The target is an HTH arsR-type domain-containing protein from Chloroflexota.

Target sequence: MSNYDITPSPVQVIASHEQIRAYVNPTRMTILALLAQEKHSVSGVARRLGVHPANLTHHFKLLEKAGLIDLVEKRDTGRNLEKYYRAKAYHFTVSPSNQPADQKLLALYILQDNLTTALQALSNQDDDRDVLAVLKTVRLRSEDVQKIEQKLLALAEEFEAHAAETGVVYSLNASLYPTLAENLPAREITIRTDE

Starting minibinder sequence: NDEEEEEFLKELLRFLREFLGFLADFLQDVIEEYINNPEFTEEDAEESLEDFLEAMLAAFEDFLERFRRRRERRRRRRRQ

Here is the predicted structure of the unmutated complex.
């Protein structure tokens, strides 16, 4: 019988710098998803991921230190004491008021994760849904960056305003970021699937 | 026993190969975290390494015990 009886919150807001750094990591996001559904030991998660438990120990420490998981049970295996953890929430959301120093990197990591998920879904696709992908690279003055930012925000609002109860679910993923590519003209991509 | 020695050496080499793979993955993760995460200190990295090595030692001891038990079972069967 466990001495810990903790029910996860419906949602936890990730706002502090420590929480952001603990959350924004592919391995830790996977660990959190598993621990949101049920309690697991480090060894239990390691088996599911096909890795050695020792490769996950520091990830669990970072998640626990950041307050995203809790120790909820200790089981005596006769040889040692096995620790079981649970996520503090079923779902996690990142606060828009996150620390500015990490916000640009966090935003790009989240968008990258969304694109990875979309790629996996499309590889299993059996219908003819359209994709638009655009990449443009130009030199901009600082005041023009702000103008483009405002237009992207306005587009996102318009996208949400078209929400419907029927139809195909789409995600709009847009980012504006400085690039390390210094050669102009940059590679430009506009890909539209069948129309 | 030549057969038991060959089996042991083959399984030992497999264990070492796996250990080296786990070590490489671990070092990449910890070094990357140390460089990119200000909240992950040198002390955290040292503790993580100590825990990793302790776990690997435990895994090696389990490997040796499994091999020992297998050999004992074979000797008992031959005596019957």
């Amino acid at each position: 019988m466990s001495n810990y009886d903790i029910t996860p919150s419906p949602v936890q807001v990730i706002a502090s710098h420590e929480q952001i750094r603990a959350y924004v990591n592919p391995t830790r996001m996977t660990i959190l998803a598993l621990l949101a559904q049920e309690k697991h030991s480090v060894s239990g998660v390691a088996r599911r991921l096909g890795v050695h438990p020792a490769n996950l120990t520091h990830h669990f420490k970072l998640l626990e230190k950041a307050g995203l998981i809790d120790l909820v049970e200790k089981r005596d295996t006769g040889r040692n004491l096995e620790k079981y953890y649970r996520a503090k929430a079923y779902h996690f959301t990142v606060s828009p008021s996150n620390q500015p120093a990490d916000q640009k990197l966090l935003a790009l990591y989240i968008l990258q994760d969304n694109l990875t998920t979309a790629l996996q879904a499309l590889s299993n696709q059996d219908d003819d849904r359209d994709v638009l992908a655009v990449l443009k690279t130009v030199r901009l003055r600082s005041e023009d960056v702000q103008k483009i930012e405002q237009k992207l925000l306005a587009l996102a609002e318009e996208f949400e305003a078209h929400a419907a109860e029927t139809g195909v679910v789409y995600s709009l993923n847009a980012s504006l970021y400085p690039t390390l590519a210094e050669n102009l003209p940059a590679r430009e991509i506009t890909i539209r699937t069948d129309e | 026993n030549d057969e038991e020695e060959e089996e042991f050496l083959k399984e030992l080499l497999r264990f070492l190969r796996e250990f080296l793979g786990f070590l490489a993955d671990f070092l990449q993760d910890v070094i990357e975290e140390y460089i990119n995460n200000p909240e992950f200190t040198e002390e955290d990295a040292e503790e993580s390494l100590e825990d990793f090595l302790e776990a690997m030692l435990a895994a090696f001891e389990d490997f040796l015990e499994r091999f020992r038990r297998r050999r004992e079972r074979r000797r008992r069967r031959r005596r019957q």

All structures and binding effects described here are computed predictions, and none has been measured.

## Candidate 1

We begin with Phe26Trp + Glu47Tyr. In the binder's first helix, Phe26 grazes target Ala54, Asn55 and His58; in its second, Glu47 forms a salt bridge with target Lys61. This variant's engagement with the target is predicted to fade, so the starting design remains the parent sequence, the one we build on. No reliable pose emerges. Tyrosine cannot keep the salt bridge, and tryptophan may crowd the interface.

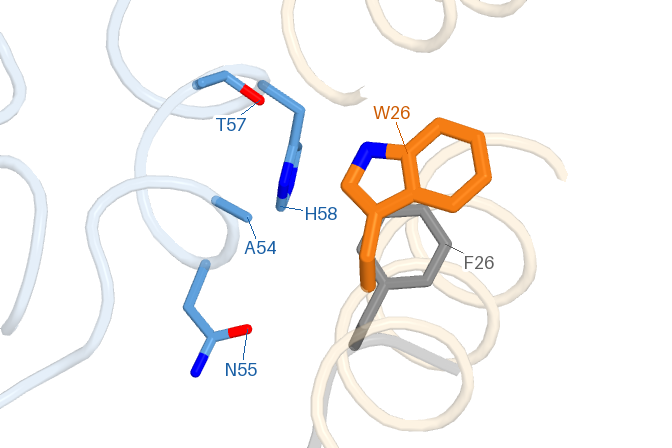
Phe26Trp near target Ala54, Asn55 and His58, with the old side chain gray, the new one orange and target residues blue. Here and below, any dashes link polar atoms that lie close in one sampled model; only those that persist from model to model count as bonds in the text.

## Candidate 2

Phe26Gln + Glu33Pro replaces the same lightly engaged phenylalanine, along with first-helix Glu33, which pairs with target Arg28 and rests against target Leu62. The short version: binding is expected to be worse. The binder's placement is uncertain, but proline is a plausible cause, since it removes a charge and interrupts helical hydrogen bonding.

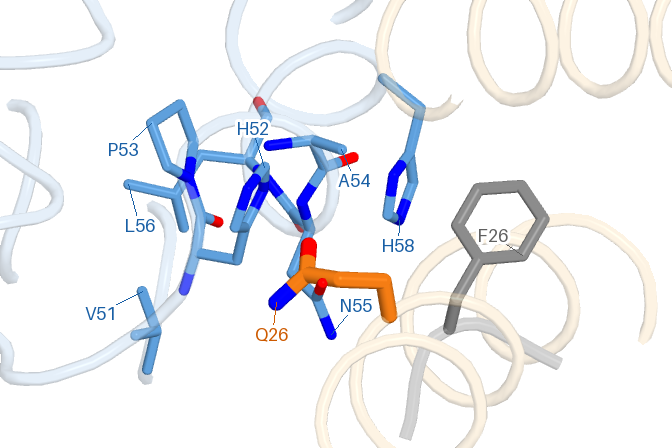
Phe26Gln overlaid on the parent sequence's pose, near target Ala54, Asn55 and His58.

## Candidate 3

Glu33Asp + Ala59Thr shortens the acid facing target Arg28 and Leu62, and enlarges a second-helix alanine that just reaches target His52. When we examine predicted binding, the result is a gain over the parent sequence. Binder Asp33 keeps both partners and adds packing and a hydrogen bond with target His58, while binder Thr59 packs and hydrogen-bonds with target His52. Binder Asp29, Pro38 and Phe40 also settle against target His59, His17 and His58, respectively. Either change could underlie this closer fit, and both carry forward.

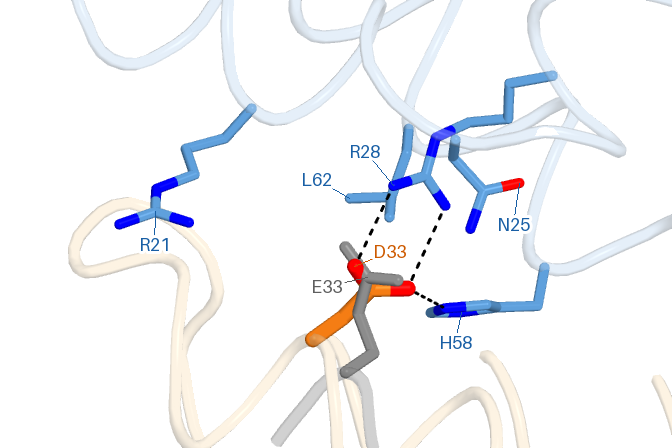
Glu33Asp with target Arg28, His58 and Leu62.

## Candidate 4

Asn36Glu + Pro38Ser falls where the binder's first helix gives way to its loop. Asn36 makes a backbone hydrogen bond with target Arg21, and Pro38 lies against target His17. On the matter of these changes, predicted binding suffers greatly. There is no dependable pose to inspect. Asparagine often favors helix ends and proline restricts the backbone, so losing them may loosen the turn.

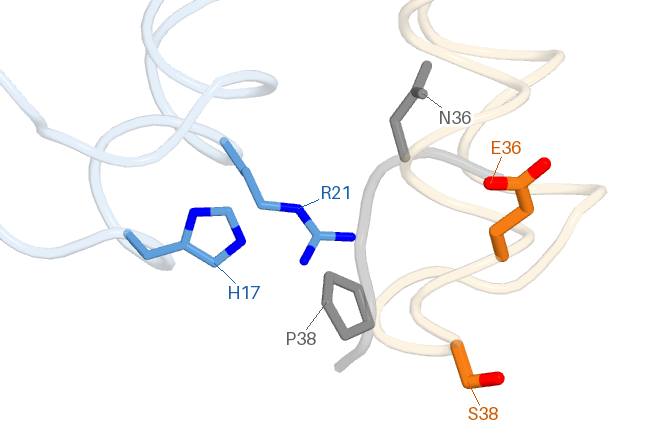
Asn36Glu + Pro38Ser beside target His17 and Arg21.

## Candidate 5

Next is Glu39Lys + Ser48Tyr + Ala55Glu + Met56Arg. In the binder's loop, Glu39 sits against the like-charged target Glu18 and has a backbone hydrogen bond with target Lys65. In the second helix, Ser48 hydrogen-bonds to target His58, while Ala55 and Met56 cover target Ala54. The set makes modelled binding much weaker and leaves the pose unresolved. Any relief of charge repulsion is perhaps outweighed by bulk at position 48 and new charges around a nonpolar methyl group.

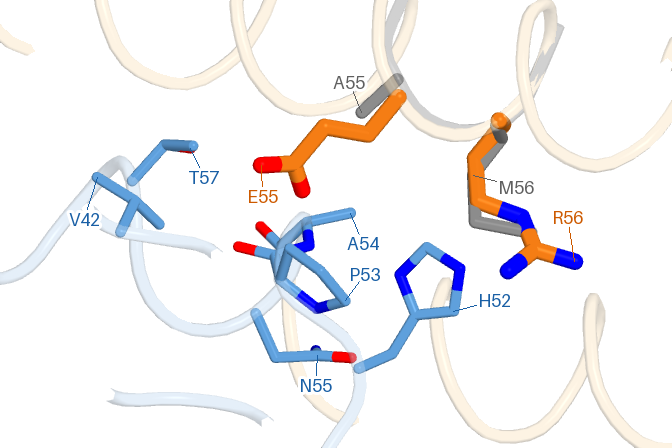
Ala55Glu + Met56Arg overlaid on the parent sequence's pose, around target His52, Ala54 and Thr57.

## Candidate 6

Consider Asp33Trp + Asn37Ser + Glu39Lys + Thr59Ser. Binder Asp33 meets target Arg28, His58 and Leu62, and loop residue Asn37 leans on target Arg21. Binder Glu39 contacts target Glu18 and Lys65, and Thr59 bonds to target His52. Engagement with the target is predicted to fade sharply. No trustworthy structure separates the four effects, though swapping a small, well-paired acid for tryptophan seems especially costly.

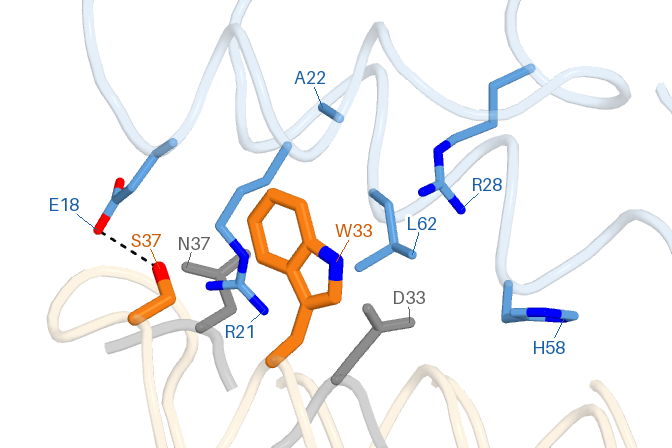
Asp33Trp + Asn37Ser with target Arg21, Arg28, His58 and Leu62.

## Candidate 7

Phe22Asn + Asn37Tyr + Phe40Trp + Asp51Thr spans both binder helices and the loop. Phe22 contacts target His52 and Asn55, Asn37 meets target Arg21, Phe40 nestles against target His58 and Leu62, and Asp51 pairs with target Lys61. In short, expect far worse binding. The new contacts cannot be assigned. A lost ring, a lost salt bridge and a bulkier loop could each contribute.

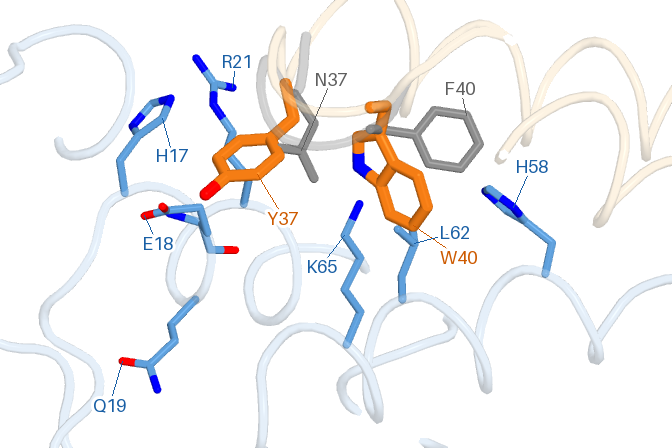
Asn37Tyr + Phe40Trp overlaid on the parent sequence's pose, near target Arg21, His58 and Leu62.

## Candidate 8

Now take Phe15Glu + Phe22Tyr + Asp25Gln + Thr59Ser. On the binder's first helix, Phe15 has no lasting target contact, Phe22 meets target His52 and Asn55, and Asp25 brushes that same Asn55. Binder Thr59 packs and hydrogen-bonds with target His52. Examined for binding, this variant shows a computed gain over the parent sequence, and all four changes carry forward.

Binder Tyr22 preserves the old contacts, Ser59 keeps the hydrogen bond without the packing, and Glu15 stays unengaged. The longer Gln25 now lies against target Asn55, which may help, although its effect is not isolated. Notice that Thr59Ser also appears in candidate 6: a group's result need not describe each member.

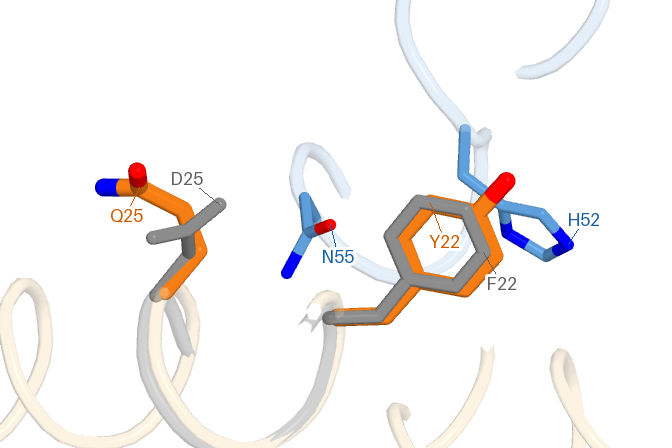
Phe22Tyr + Asp25Gln beside target His52 and Asn55.

## Candidate 9

Glu47Ala + Phe52Leu alters the binder's second helix, where Glu47 pairs with target Lys61 and Phe52 presses on target Ala54. As for predicted binding, it suffers heavily, and no clear pose is found. Alanine cannot form the salt bridge, and leucine, although hydrophobic, may not fill the space of a flat ring.

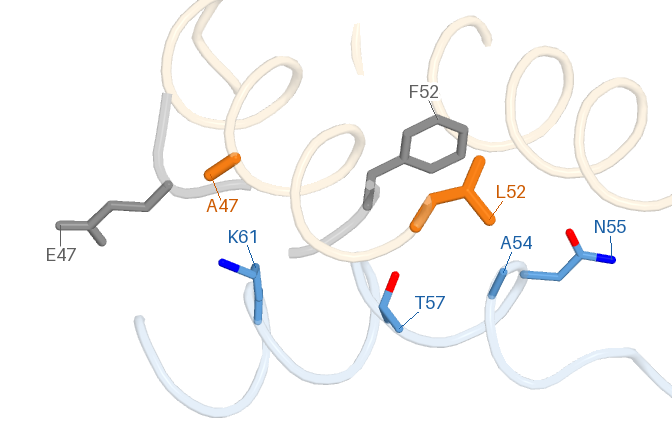
Glu47Ala + Phe52Leu with target Ala54 and Lys61.

## Candidate 10

Glu39Tyr + Phe40Tyr changes neighbors in the binder's loop: Glu39 contacts target Glu18 and Lys65, and Phe40 covers target His58 and Leu62. The pair makes predicted binding weaker.

The binder shifts. Its Tyr39 hydrogen-bonds to target His17 and lies against target Ile20 and Arg21, while its Tyr40 only skims target Arg21 and Leu62. Other contacts form, but binder Tyr22 loses its backbone bond with target Asn55, and binder Val30 leaves target His58. The new contacts apparently do not compensate for the disturbed ones.

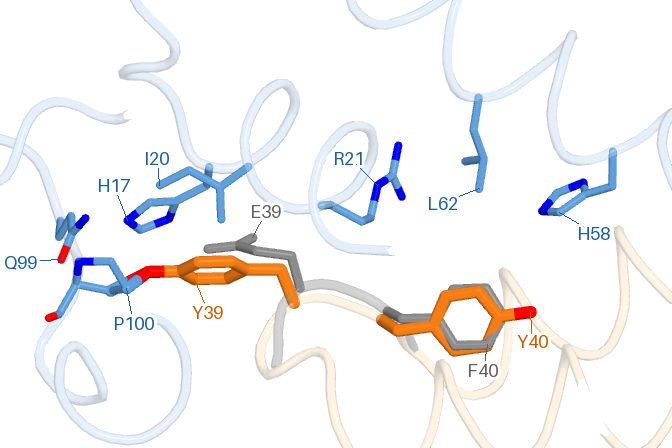
Glu39Tyr + Phe40Tyr near target His17, Ile20, Arg21 and Leu62, with the previous binder overlaid on the new pose.

## Candidate 11

Asp44Glu + Ser48Leu enlarges two residues of the binder's second helix. Asp44 forms a salt bridge with target Lys65, and Ser48 packs and hydrogen-bonds with target His58. Modelled engagement fades steeply, with no convincing placement of the binder. Leucine, like the earlier tyrosine, may be too large for position 48, though the longer acid could also fit poorly.

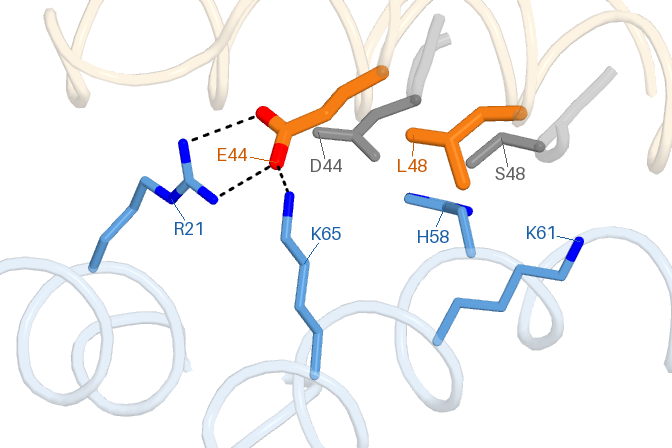
Asp44Glu + Ser48Leu with target His58, Lys61 and Lys65.

## Candidate 12

Phe40Trp + Phe52Arg replaces two binder rings, the first touching target His58 and Leu62, the second target Ala54. The short version is a prediction of much worse binding. The geometry is undetermined, but tryptophan may overfill one site while arginine brings charge into a nonpolar contact at the other.

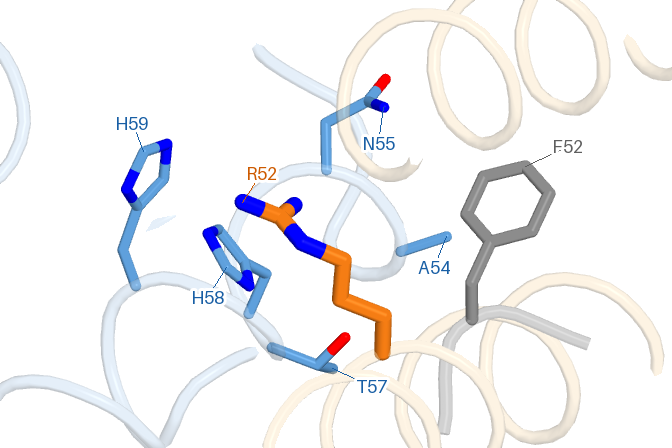
Phe52Arg overlaid on the parent sequence's pose, near target Ala54, Asn55 and His58.

## Candidate 13

Glu32Phe + Pro38His + Glu39Gln + Phe40Tyr centers on the binder's loop. First-helix Glu32 has no regular target partner, Pro38 meets target His17, Glu39 meets target Glu18 and Lys65, and Phe40 meets target His58 and Leu62. Predicted binding, when examined, shows a loss relative to the parent sequence. Binder Tyr40 keeps the packing and adds a hydrogen bond to target His58. However, binder His38 and Gln39 hardly reach the former partners, and Phe32 only grazes target Asn25. A looser loop may cost more than the added bond supplies.

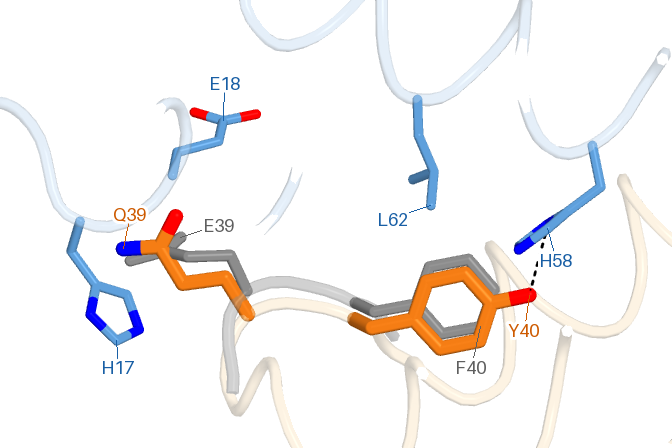
Glu39Gln + Phe40Tyr with target His17, Glu18, His58 and Leu62.

## Candidate 14

In Glu39Ser + Met56Ile, the outgoing glutamate contacts target Glu18 and Lys65, and the methionine lies across target His52 and Ala54. On the matter of this pair, predicted binding improves, and both changes join the parent sequence. Binder Ser39 retains the packing and the backbone hydrogen bond, while Ile56 touches only target Ala54, so no added contact explains the gain. Removing an acid near target Glu18 may help, but other candidates that remove it fare worse. Serine's small size or the accompanying isoleucine may therefore matter.

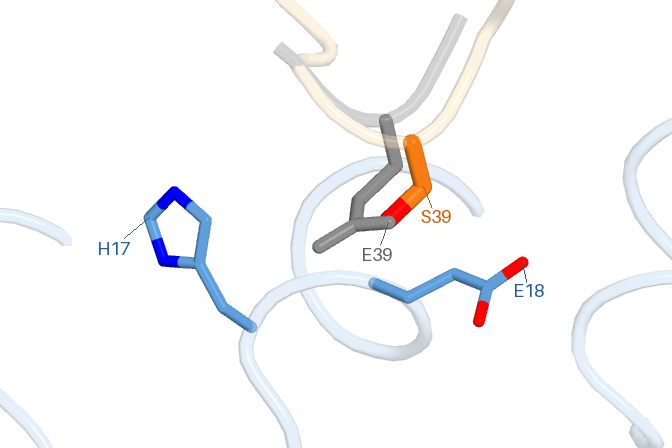
Glu39Ser beside target His17 and Glu18.

## Candidate 15

Leu20Pro + Ala58Gln changes one residue in each binder helix, neither in sustained contact with the target. The pair makes predicted binding essentially no different and is not kept. Binder Pro20 remains unengaged and Gln58 just brushes target Asn80. Proline usually strains a helix, yet no net cost is evident here.

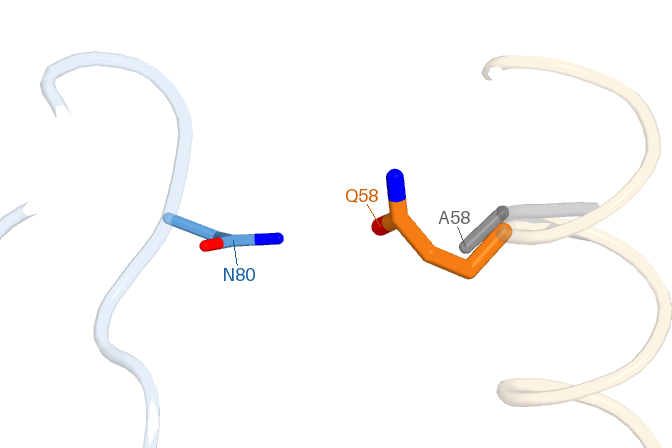
Ala58Gln near target Asn80.

## Candidate 16

Asn37His + Phe52Tyr changes the binder's loop contact with target Arg21 and its second-helix contact with target Ala54. The variant's engagement is expected to fade drastically, and its pose is uncertain. Histidine may fit the loop poorly, or tyrosine's hydroxyl may be hard to bury. Leucine, arginine and tyrosine at position 52 all accompany large losses, suggesting a preference for phenylalanine, though none is tested alone.

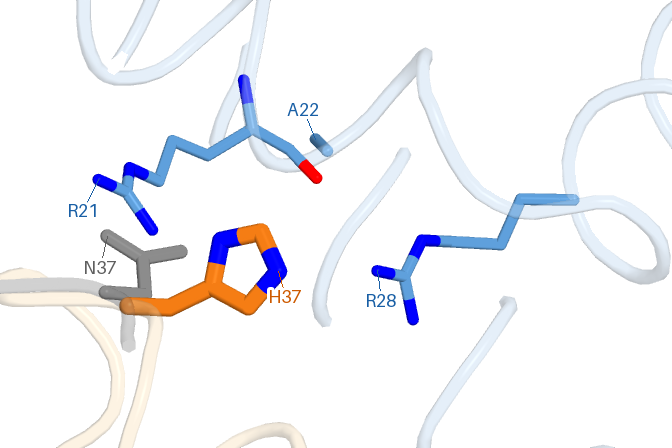
Asn37His with target Arg21, Ala22 and Arg28.

## Candidate 17

Here we have Ser39His + Ala55Gln + Ile56Ser + Asp62Tyr. Binder Ser39 contacts target Glu18 and Lys65. On the second helix, Ala55 and Ile56 rest on target Ala54, and Asp62 pairs with target Arg79. In brief, modelled binding is worse.

Binder His39 hydrogen-bonds to target His17, and Gln55 spreads over target Pro53, Ala54 and Thr57. But binder Ser56 scarcely reaches target Ala54, and Tyr62 finds no stable partner. Losing the salt bridge, the nonpolar packing and the backbone bond with target Lys65 plausibly outweighs the additions.

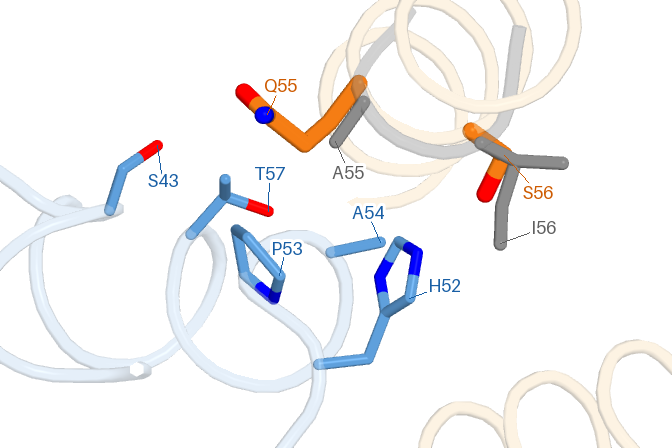
Ala55Gln + Ile56Ser around target Pro53, Ala54 and Thr57.

## Candidate 18

Ala58Gln + Arg69Glu changes two residues of the binder's second helix that lack consistent target contacts. Examining computed binding gives approximate parity with the parent sequence, which stays in place. Binder Gln58 lightly touches target Arg79 and Glu69 engages nothing on the target, suggesting that both positions are peripheral.

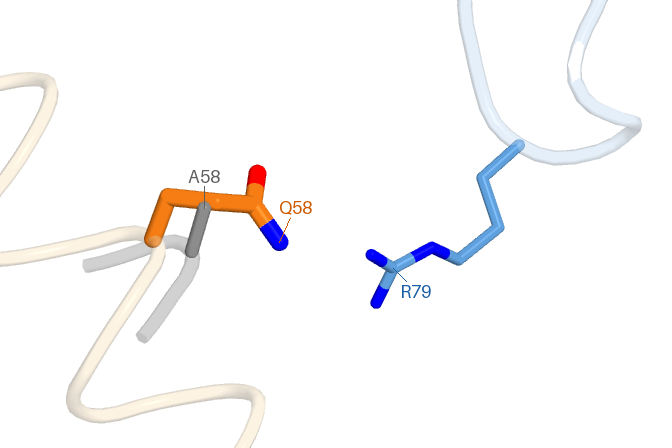
Ala58Gln near target Arg79.

## The resulting design

The best design overall is candidate 14: NDEEEEEFLKELLRELREFLGYLAQFLQDVIEDYINNPSFTEEDAEESLEDFLEAILASFEDFLERFRRRRERRRRRRRQ

It carries Phe15Glu + Phe22Tyr + Asp25Gln + Glu33Asp + Glu39Ser + Met56Ile + Ala59Ser. Its predicted binding is far better than the starting design's, and its interface is modelled with confidence.

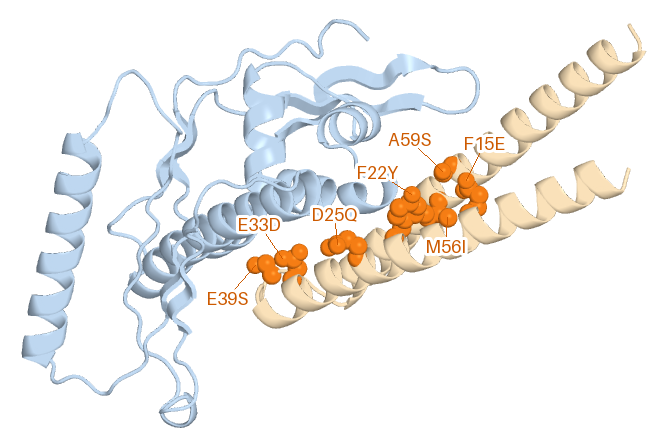
The final complex, with the target pale blue, the binder pale orange and side chains that differ from the start as orange spheres.

## What this target wants

Every candidate combines changes, so preferences at single positions are inferences. The predictions favor a close fit around target His58 and neighboring Leu62, supplied by binder Val30, a short acid at 33, phenylalanine at 40 and a small serine at 48. At target Ala54 they favor nonpolar cover from binder Phe52, Ala55 and Ile56. Target His52 and Asn55 suit a binder with an aromatic ring at 22, glutamine at 25 and a small hydroxyl side chain at 59.

The favored binder also meets positive charges with acids: Asp33 for target Arg28, Asp44 for target Lys61 and Lys65, Glu47 for target Lys61, and Asp62 for target Arg79. Its Asp29 hydrogen-bonds to target His59, and its turn of Asn36, Asn37, Pro38 and Ser39 fits against target His17, Glu18 and Arg21.

The predictions argue against proline or tryptophan at binder position 33, bulkier loop residues, large side chains at 48, replacing Phe52, placing charge around target Ala54, and giving up salt bridges. They favor new contacts that leave this central arrangement intact.